# Editing a nanobody against a Parvularculaceae transcriptional repressor

The target is a transcriptional repressor from a Parvularculaceae bacterium.

Target sequence: MSSESKRVLEAAGVQPTRIRLALAEYLFDGVNKHVTVQQAFDILRGKRLQPSLASLYNTLNEFCRAGLIRKVSLDGGAAWFDTNMAPHYHLYHEDEGRLEDIDTDALKITGRPQLPKGATVRTIDVIIRVASR

Starting nanobody, numbered sequentially along the chain: QVQLVESGGGLVQPGGSLRLSCAASGFTLSDYQLYWVRQAPGKGPEWLSHMPPSSDDTKYTDSVKGRFTISRDNAKNTLYLQMNSLKPDDTAVYYCVALRLNPGLLLYWGQGTQVTVSS

This is the structural model for those sequences.
Amino acid sequence: MSSESKRVLEAAGVQPTRIRLALAEYLFDGVNKHVTVQQAFDILRGKRLQPSLASLYNTLNEFCRAGLIRKVSLDGGAAWFDTNMAPHYHLYHEDEGRLEDIDTDALKITGRPQLPKGATVRTIDVIIRVASR
Amino acid sequence: QVQLVESGGGLVQPGGSLRLSCAASGFTLSDYQLYWVRQAPGKGPEWLSHMPPSSDDTKYTDSVKGRFTISRDNAKNTLYLQMNSLKPDDTAVYYCVALRLNPGLLLYWGQGTQVTVSS
Repeated sequence: MSSESKRVLEAAGVQPTRIRLALAEYLFDGVNKHVTVQQAFDILRGKRLQPSLASLYNTLNEFCRAGLIRKVSLDGGAAWFDTNMAPHYHLYHEDEGRLEDIDTDALKITGRPQLPKGATVRTIDVIIRVASR
Repeated sequence: QVQLVESGGGLVQPGGSLRLSCAASGFTLSDYQLYWVRQAPGKGPEWLSHMPPSSDDTKYTDSVKGRFTISRDNAKNTLYLQMNSLKPDDTAVYYCVALRLNPGLLLYWGQGTQVTVSS
């Protein structure tokens, strides 16, 4: 498990430090997940590692730059990091503060905006916010 | 049988250009995170460029930005690196790397192709 995480980080151009290896072992365990900086901190604390929150945020951004995870932006909330690099959309469960992946096939988007000359669509990001009644 | 095979390396003068190819067999390249990595003699590997499955969000290390271009041809299942304005410091073995984190962690490296930039 730790040797696999080391190989992943090296392939993506990330120096495999102790903190980065521990985080990679959690994030890349075969199950897609979403994580905030605070959640990553709590996970590392369970492994007897306590980097500063700033250092941990910088590590997560390094993973984003390396193409290992992506950022998901929500209004008024903490930054989320997502291990699922395939095309997908999200449900945000407001009462729980939880992101859930949904397939792009679960939602049909119609219409084509007029794009500037020479532009192509890079991504379409959809977040559906839900709350209990 | 899974393979990544690089080609297109060789000897080139400073200021010249080369295009490297990386042909994949046994898997669909567009489902993977794709990287170009080089290793100069006596040095550790250097990450150069990354292409995600969506292909339009490409990234480059500062030392090659503006000179190198990563691209993919899905019909040929082939990754490319166009290298322009080559410098002696670009001399290295160049590798393509395919990584899939989900479902299942899979990591493939090519055998490498030598690029030598010298007068």

Nothing here comes from an assay: all structures and effects on binding are computed predictions.

## Round 1: V97->P

For predicted binding, is V97->P an upgrade or a downgrade on the starting design?

An upgrade, and it becomes the incumbent, the best design so far. In the binder's CDR3, valine only grazes target A11, whereas proline rests against it. The compact ring may fit this small helix residue more snugly.

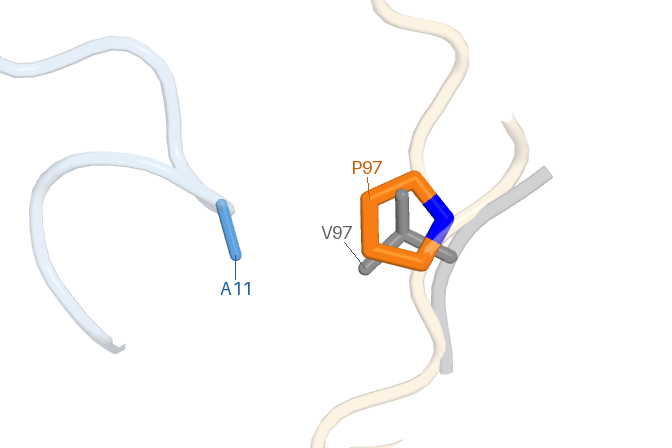
V97->P beside target A11, with the old side chain gray, the new one orange and target residues blue. The close-ups each come from a single predicted structure, whose polar contacts are dashed; the description keeps to bonds found in a majority of the models.

## Round 2: Y35->M

True or false: Y35->M is predicted to bind better than the incumbent?

False. It ranks far worse and is discarded. The binder's Y35, in CDR1, lies against target A12 and hydrogen-bonds to the backbone of target A66. With methionine, the binder cannot be placed reliably. A flexible chain with neither ring nor hydroxyl is probably a poor substitute for that pairing.

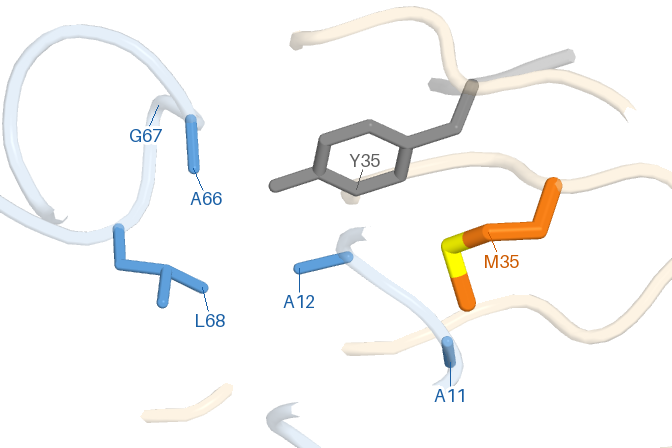
Y35->M with target A11, A12, A66, G67 and L68.

## Round 3: D56->Y

Would dropping D56->Y mean missing a better predicted binder?

No, it ranks about the same, so the incumbent stays. The binder's D56, in CDR2, has no consistent partner. Tyrosine reaches target R122, but binder D57 loses its salt bridge to that arginine, so gain and loss may cancel.

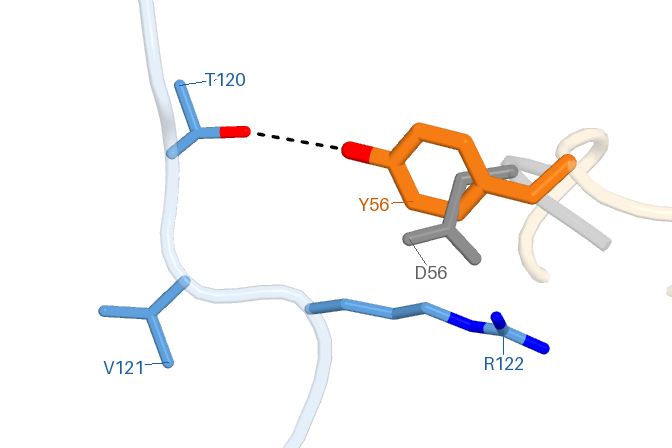
D56->Y with target T120, V121 and R122.

## Round 4: D57->Q

What does D57->Q do to the binder's predicted affinity?

It lowers it, and D57 stays. This CDR2 aspartate forms a salt bridge with target R122, while neutral glutamine hydrogen-bonds to that residue's backbone. Binder K59 also comes away from target R65. The new bond apparently fails to make up for these losses.

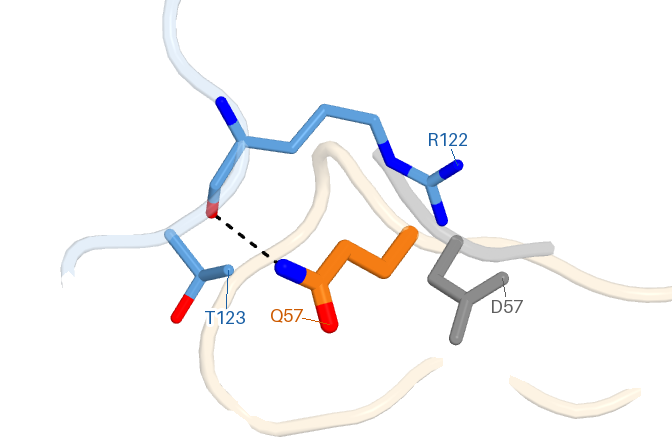
D57->Q with target R122 and T123.

## Round 5: L105->I

Is L105->I a step up or down for modelled binding?

A step up, giving a new incumbent. Both side chains at this CDR3 position touch E4 and V8 on a target helix. Elsewhere, binder framework residue W47 gains packing and a backbone hydrogen bond with target A11, and binder H50 bonds to the backbone of target R65. Binder K59, P97 and L101 lose their packing against target R65, A11 and L68, respectively. Isoleucine branches nearer the backbone, which may seat the binder differently.

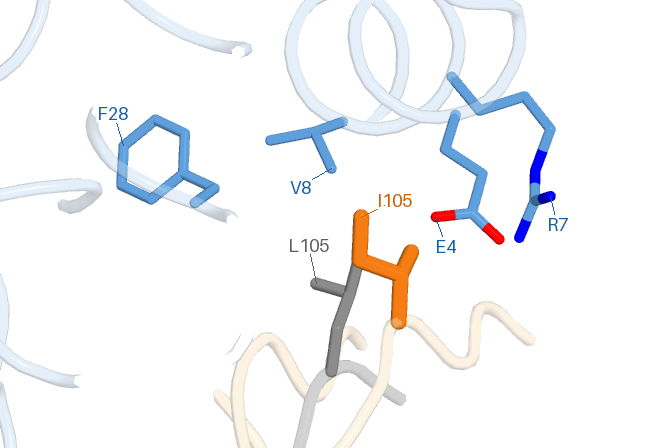
L105->I with target E4, R7, V8 and F28.

## Round 6: S55->T and I105->Y

True or false: S55->T with I105->Y would outperform the incumbent in predicted binding?

False. The pair does far worse, and neither edit is kept. In the incumbent, CDR2 residue S55 touches target P87 and binder I105 meets target E4 and V8. The variant has no dependable pose. Tyrosine may be too bulky against the helix, though this round cannot separate the two edits.

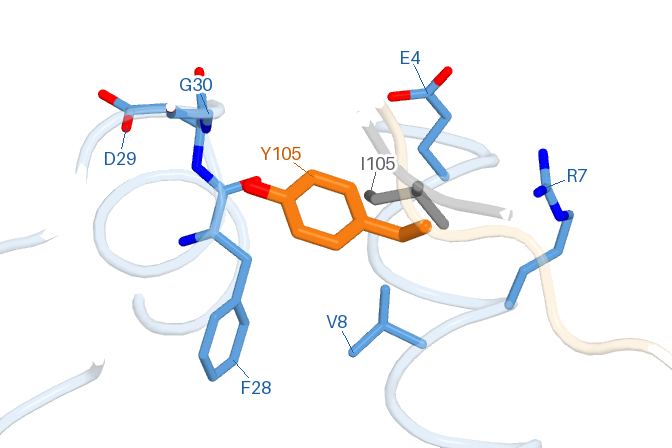
I105->Y, with the variant laid onto the earlier design's pose, near target E4, R7, V8 and F28.

## Round 7: S55->F

If S55->F is left out, is a better predicted binder lost?

No, computed binding declines, and the incumbent stands. The binder's serine sits against target P87, while phenylalanine finds no lasting contact. Binder L101 and N102 gain packing with target L68 and N32, but binder D57 loses target T123. The large ring may fit poorly beside these target loops.

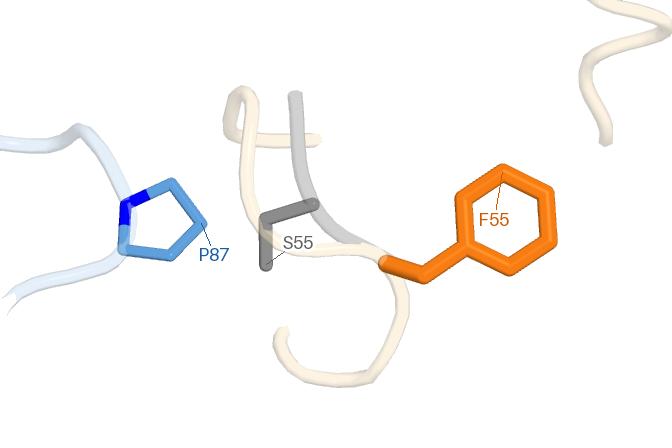
S55->F with target P87.

## Round 8: N102->Q and L107->I

What do N102->Q and L107->I together do to computed affinity?

They raise it, and both CDR3 edits join the incumbent. Binder N102 only brushes the target loop from G30 to N32, whereas the longer glutamine settles against G30. At binder position 107, packing moves from target A11 to R7 and V8.

Binder Q33 and K59 also gain hydrogen bonds to the target backbone at G67 and C64, while binder H50 loses its bond to target R65. A closer fit to both loop and helix is plausible, but neither edit can be credited alone.

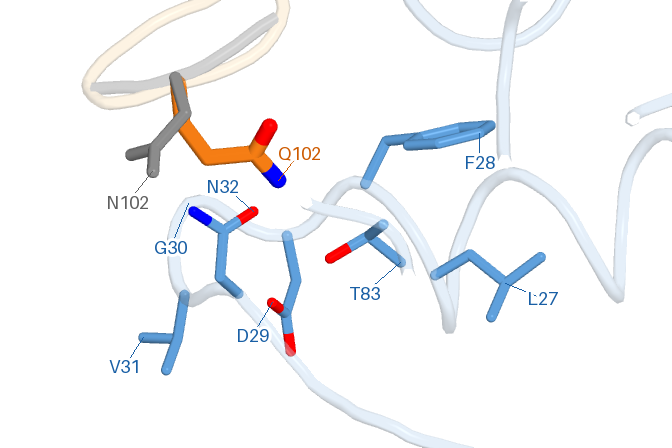
N102->Q with target L27 through N32 and T83.

## Round 9: S55->L and T58->N

Is S55->L with T58->N an upgrade or a downgrade in expected binding?

A downgrade, so both CDR2 edits are set aside. Leucine gives up the serine's contact with target P87 and only skims target R122 and T123. Binder T58 hydrogen-bonds through its backbone to target R122, while asparagine has no steady partner. New contacts elsewhere, including a backbone bond between binder S54 and target M85, apparently do not compensate.

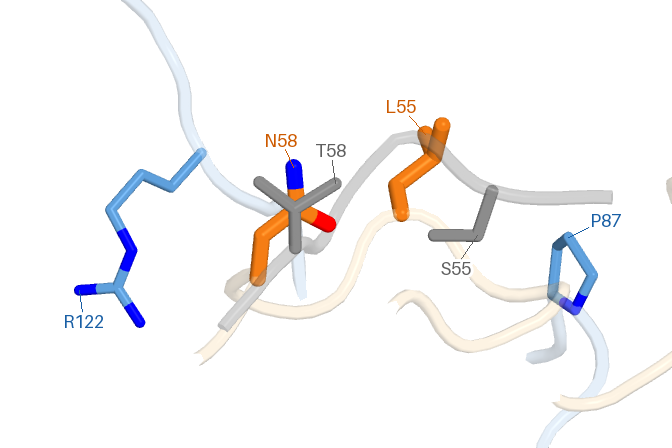
S55->L and T58->N with target P87 and R122.

## Round 10: S54->Q and I105->L

True or false: S54->Q with I105->L is expected to bind more tightly than the incumbent?

False. It falls far behind and is discarded. Binder position 54, in CDR2, still touches target P87, and position 105 still meets target E4 and V8, so the contacts do not explain the drop. Round 5 suggests that the return to leucine contributes, but glutamine's share is unknown.

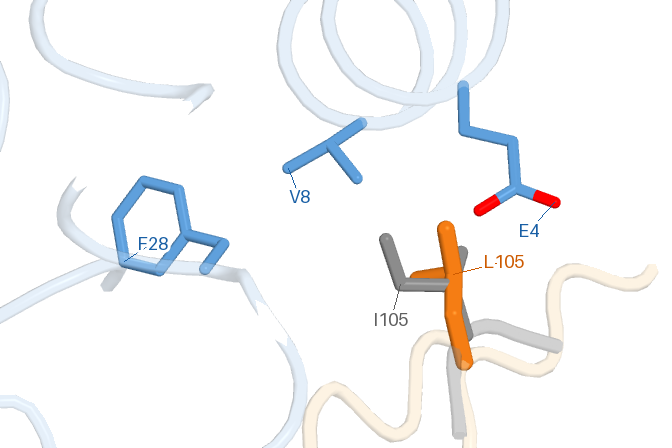
I105->L with target E4, V8 and F28.

## Round 11: L101->A

Would skipping L101->A mean overlooking a stronger predicted binder?

No, it ranks worse, and leucine stays. The binder's L101, in CDR3, spans target V8 and F28, whereas alanine reaches only F28. The binder's CDR2 also loses packing against target M85 and P87. A methyl group is probably too small to cover the hydrophobic patch.

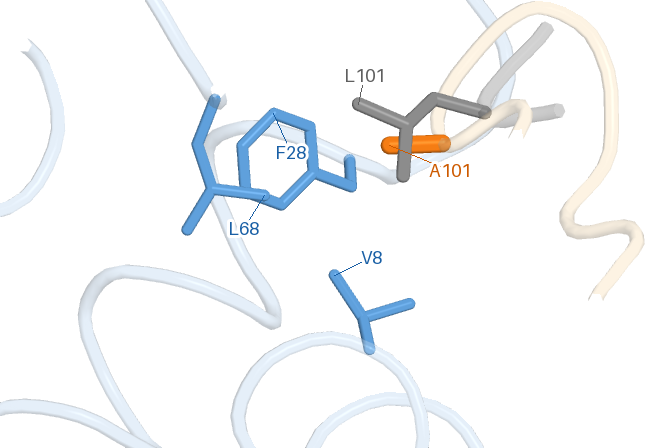
L101->A with target V8, F28 and L68.

## Round 12: P52->G and P97->V

How does predicted affinity respond to P52->G with P97->V?

It rises, and this variant becomes the incumbent, undoing the edit from round 1. At binder position 97, proline by now only grazes target A11, as does valine. In CDR2, glycine gives up the contact that P52 makes with target M85.

Nearby, binder H50 gains packing with target A66, binder S54 bonds to the backbone of target M85, and binder D56 forms a salt bridge with target R70. Binder S54 and S55 leave target P87, and binder D57 loses its bridge to target R122. Glycine's flexibility may let CDR2 rearrange, although the edit is not tested alone.

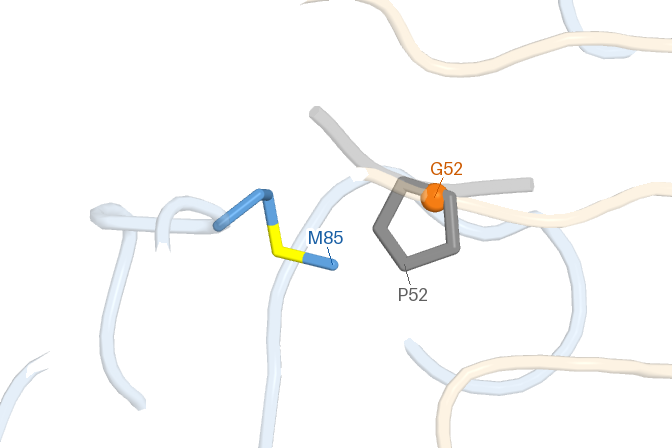
P52->G with target M85.

## Round 13: Y35->R and D56->S

Does Y35->R with D56->S upgrade or downgrade modelled binding?

It is a steep downgrade, and the incumbent holds. Arginine keeps the tyrosine's contacts with target A12 and A66, but binder W47 loses its packing against target A11 and A12. Serine trades the aspartate's salt bridge to target R70 for a bond from its own backbone to target R122. A positive charge beside a nonpolar surface, the missing salt bridge or both could be responsible.

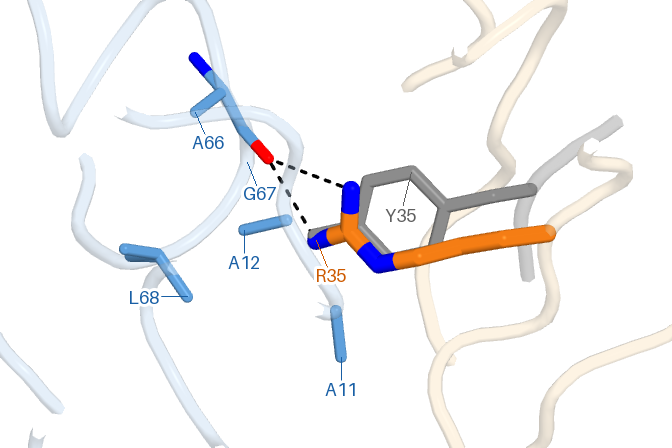
Y35->R with target A11, A12, A66, G67 and L68.

## Round 14: Q33->Y and S54->L

True or false: Q33->Y with S54->L would beat the incumbent in computed binding?

False. It ranks far lower, and neither edit carries forward. In the binder's CDR1, tyrosine lies against target G67 and M85 but lacks the glutamine's hydrogen bond to the G67 backbone. Leucine touches target P87 in place of the serine's bonds to target R70 and M85, and binder D56 loses its salt bridge. Exchanging this polar network for packing is a likely cause.

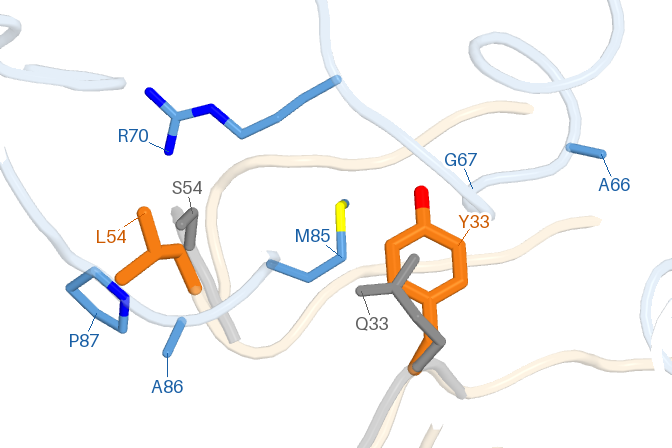
Q33->Y and S54->L with target G67, R70, M85 and P87.

## Round 15: S55->T

Would passing over S55->T mean missing a gain in predicted binding?

No, the two designs roughly tie, and serine stays. Either binder residue hydrogen-bonds to the backbone of target R122, perhaps because both carry a small hydroxyl side chain. At target M85, binder D57 gains packing while binder S54 loses its bond. The tie points toward I105->Y as the problem in round 6, although CDR2 sits differently there.

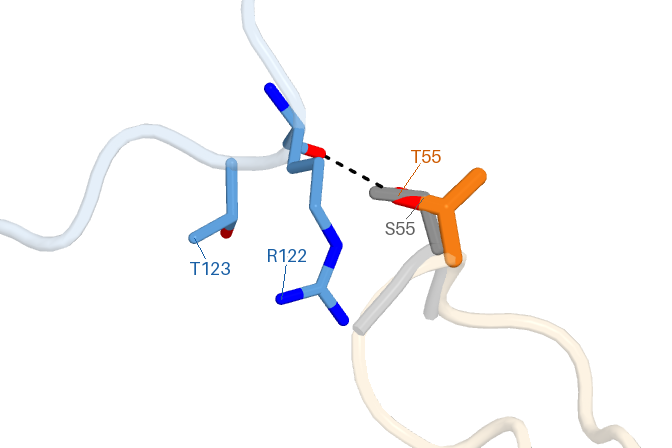
S55->T with target R122 and T123.

## The final design: P52->G, N102->Q, L105->I and L107->I

The best design overall comes from round 12. It is predicted to bind far better than the starting nanobody, and its interface is modelled with confidence.

Final sequence: QVQLVESGGGLVQPGGSLRLSCAASGFTLSDYQLYWVRQAPGKGPEWLSHMGPSSDDTKYTDSVKGRFTISRDNAKNTLYLQMNSLKPDDTAVYYCVALRLQPGILIYWGQGTQVTVSS

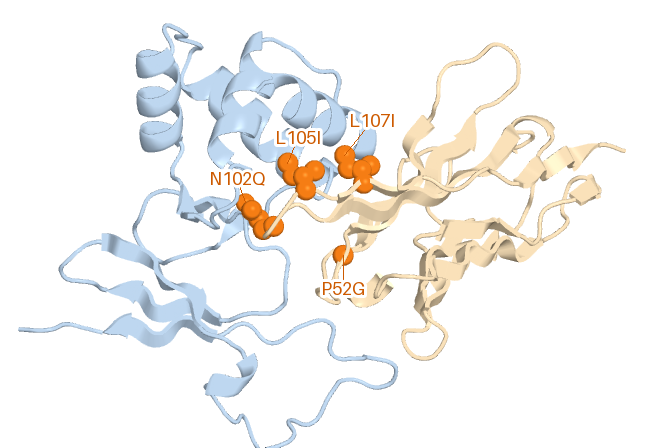
The whole final complex, with the target pale blue, the binder pale orange and side chains that differ from the start as orange spheres.

## What does this target want from a binder?

The predictions favor aliphatic CDR3 side chains against the target's E4 to A11 helix and nearby F28: leucine at binder position 101 and isoleucine at 105. Binder I107 and Q102 are favored as a pair, with the glutamine bonding to the target backbone at G30 and V31. Around target A12, the preferred design uses the aromatic Y35, supported by framework W47.

Near target G67, R70 and M85, the predictions favor polar partners in binder Q33, S54 and D56, together with G52, though that evidence comes mostly from paired edits. Binder position 55 suits a small hydroxyl side chain.

They disfavor methionine at binder position 35, phenylalanine at 55, alanine at 101 and, in the earlier CDR2 arrangement, glutamine at 57. Arginine at 35, tyrosine at 33 or 105, and larger residues at 54 also call for caution, since each appears in a pair with far weaker predicted binding.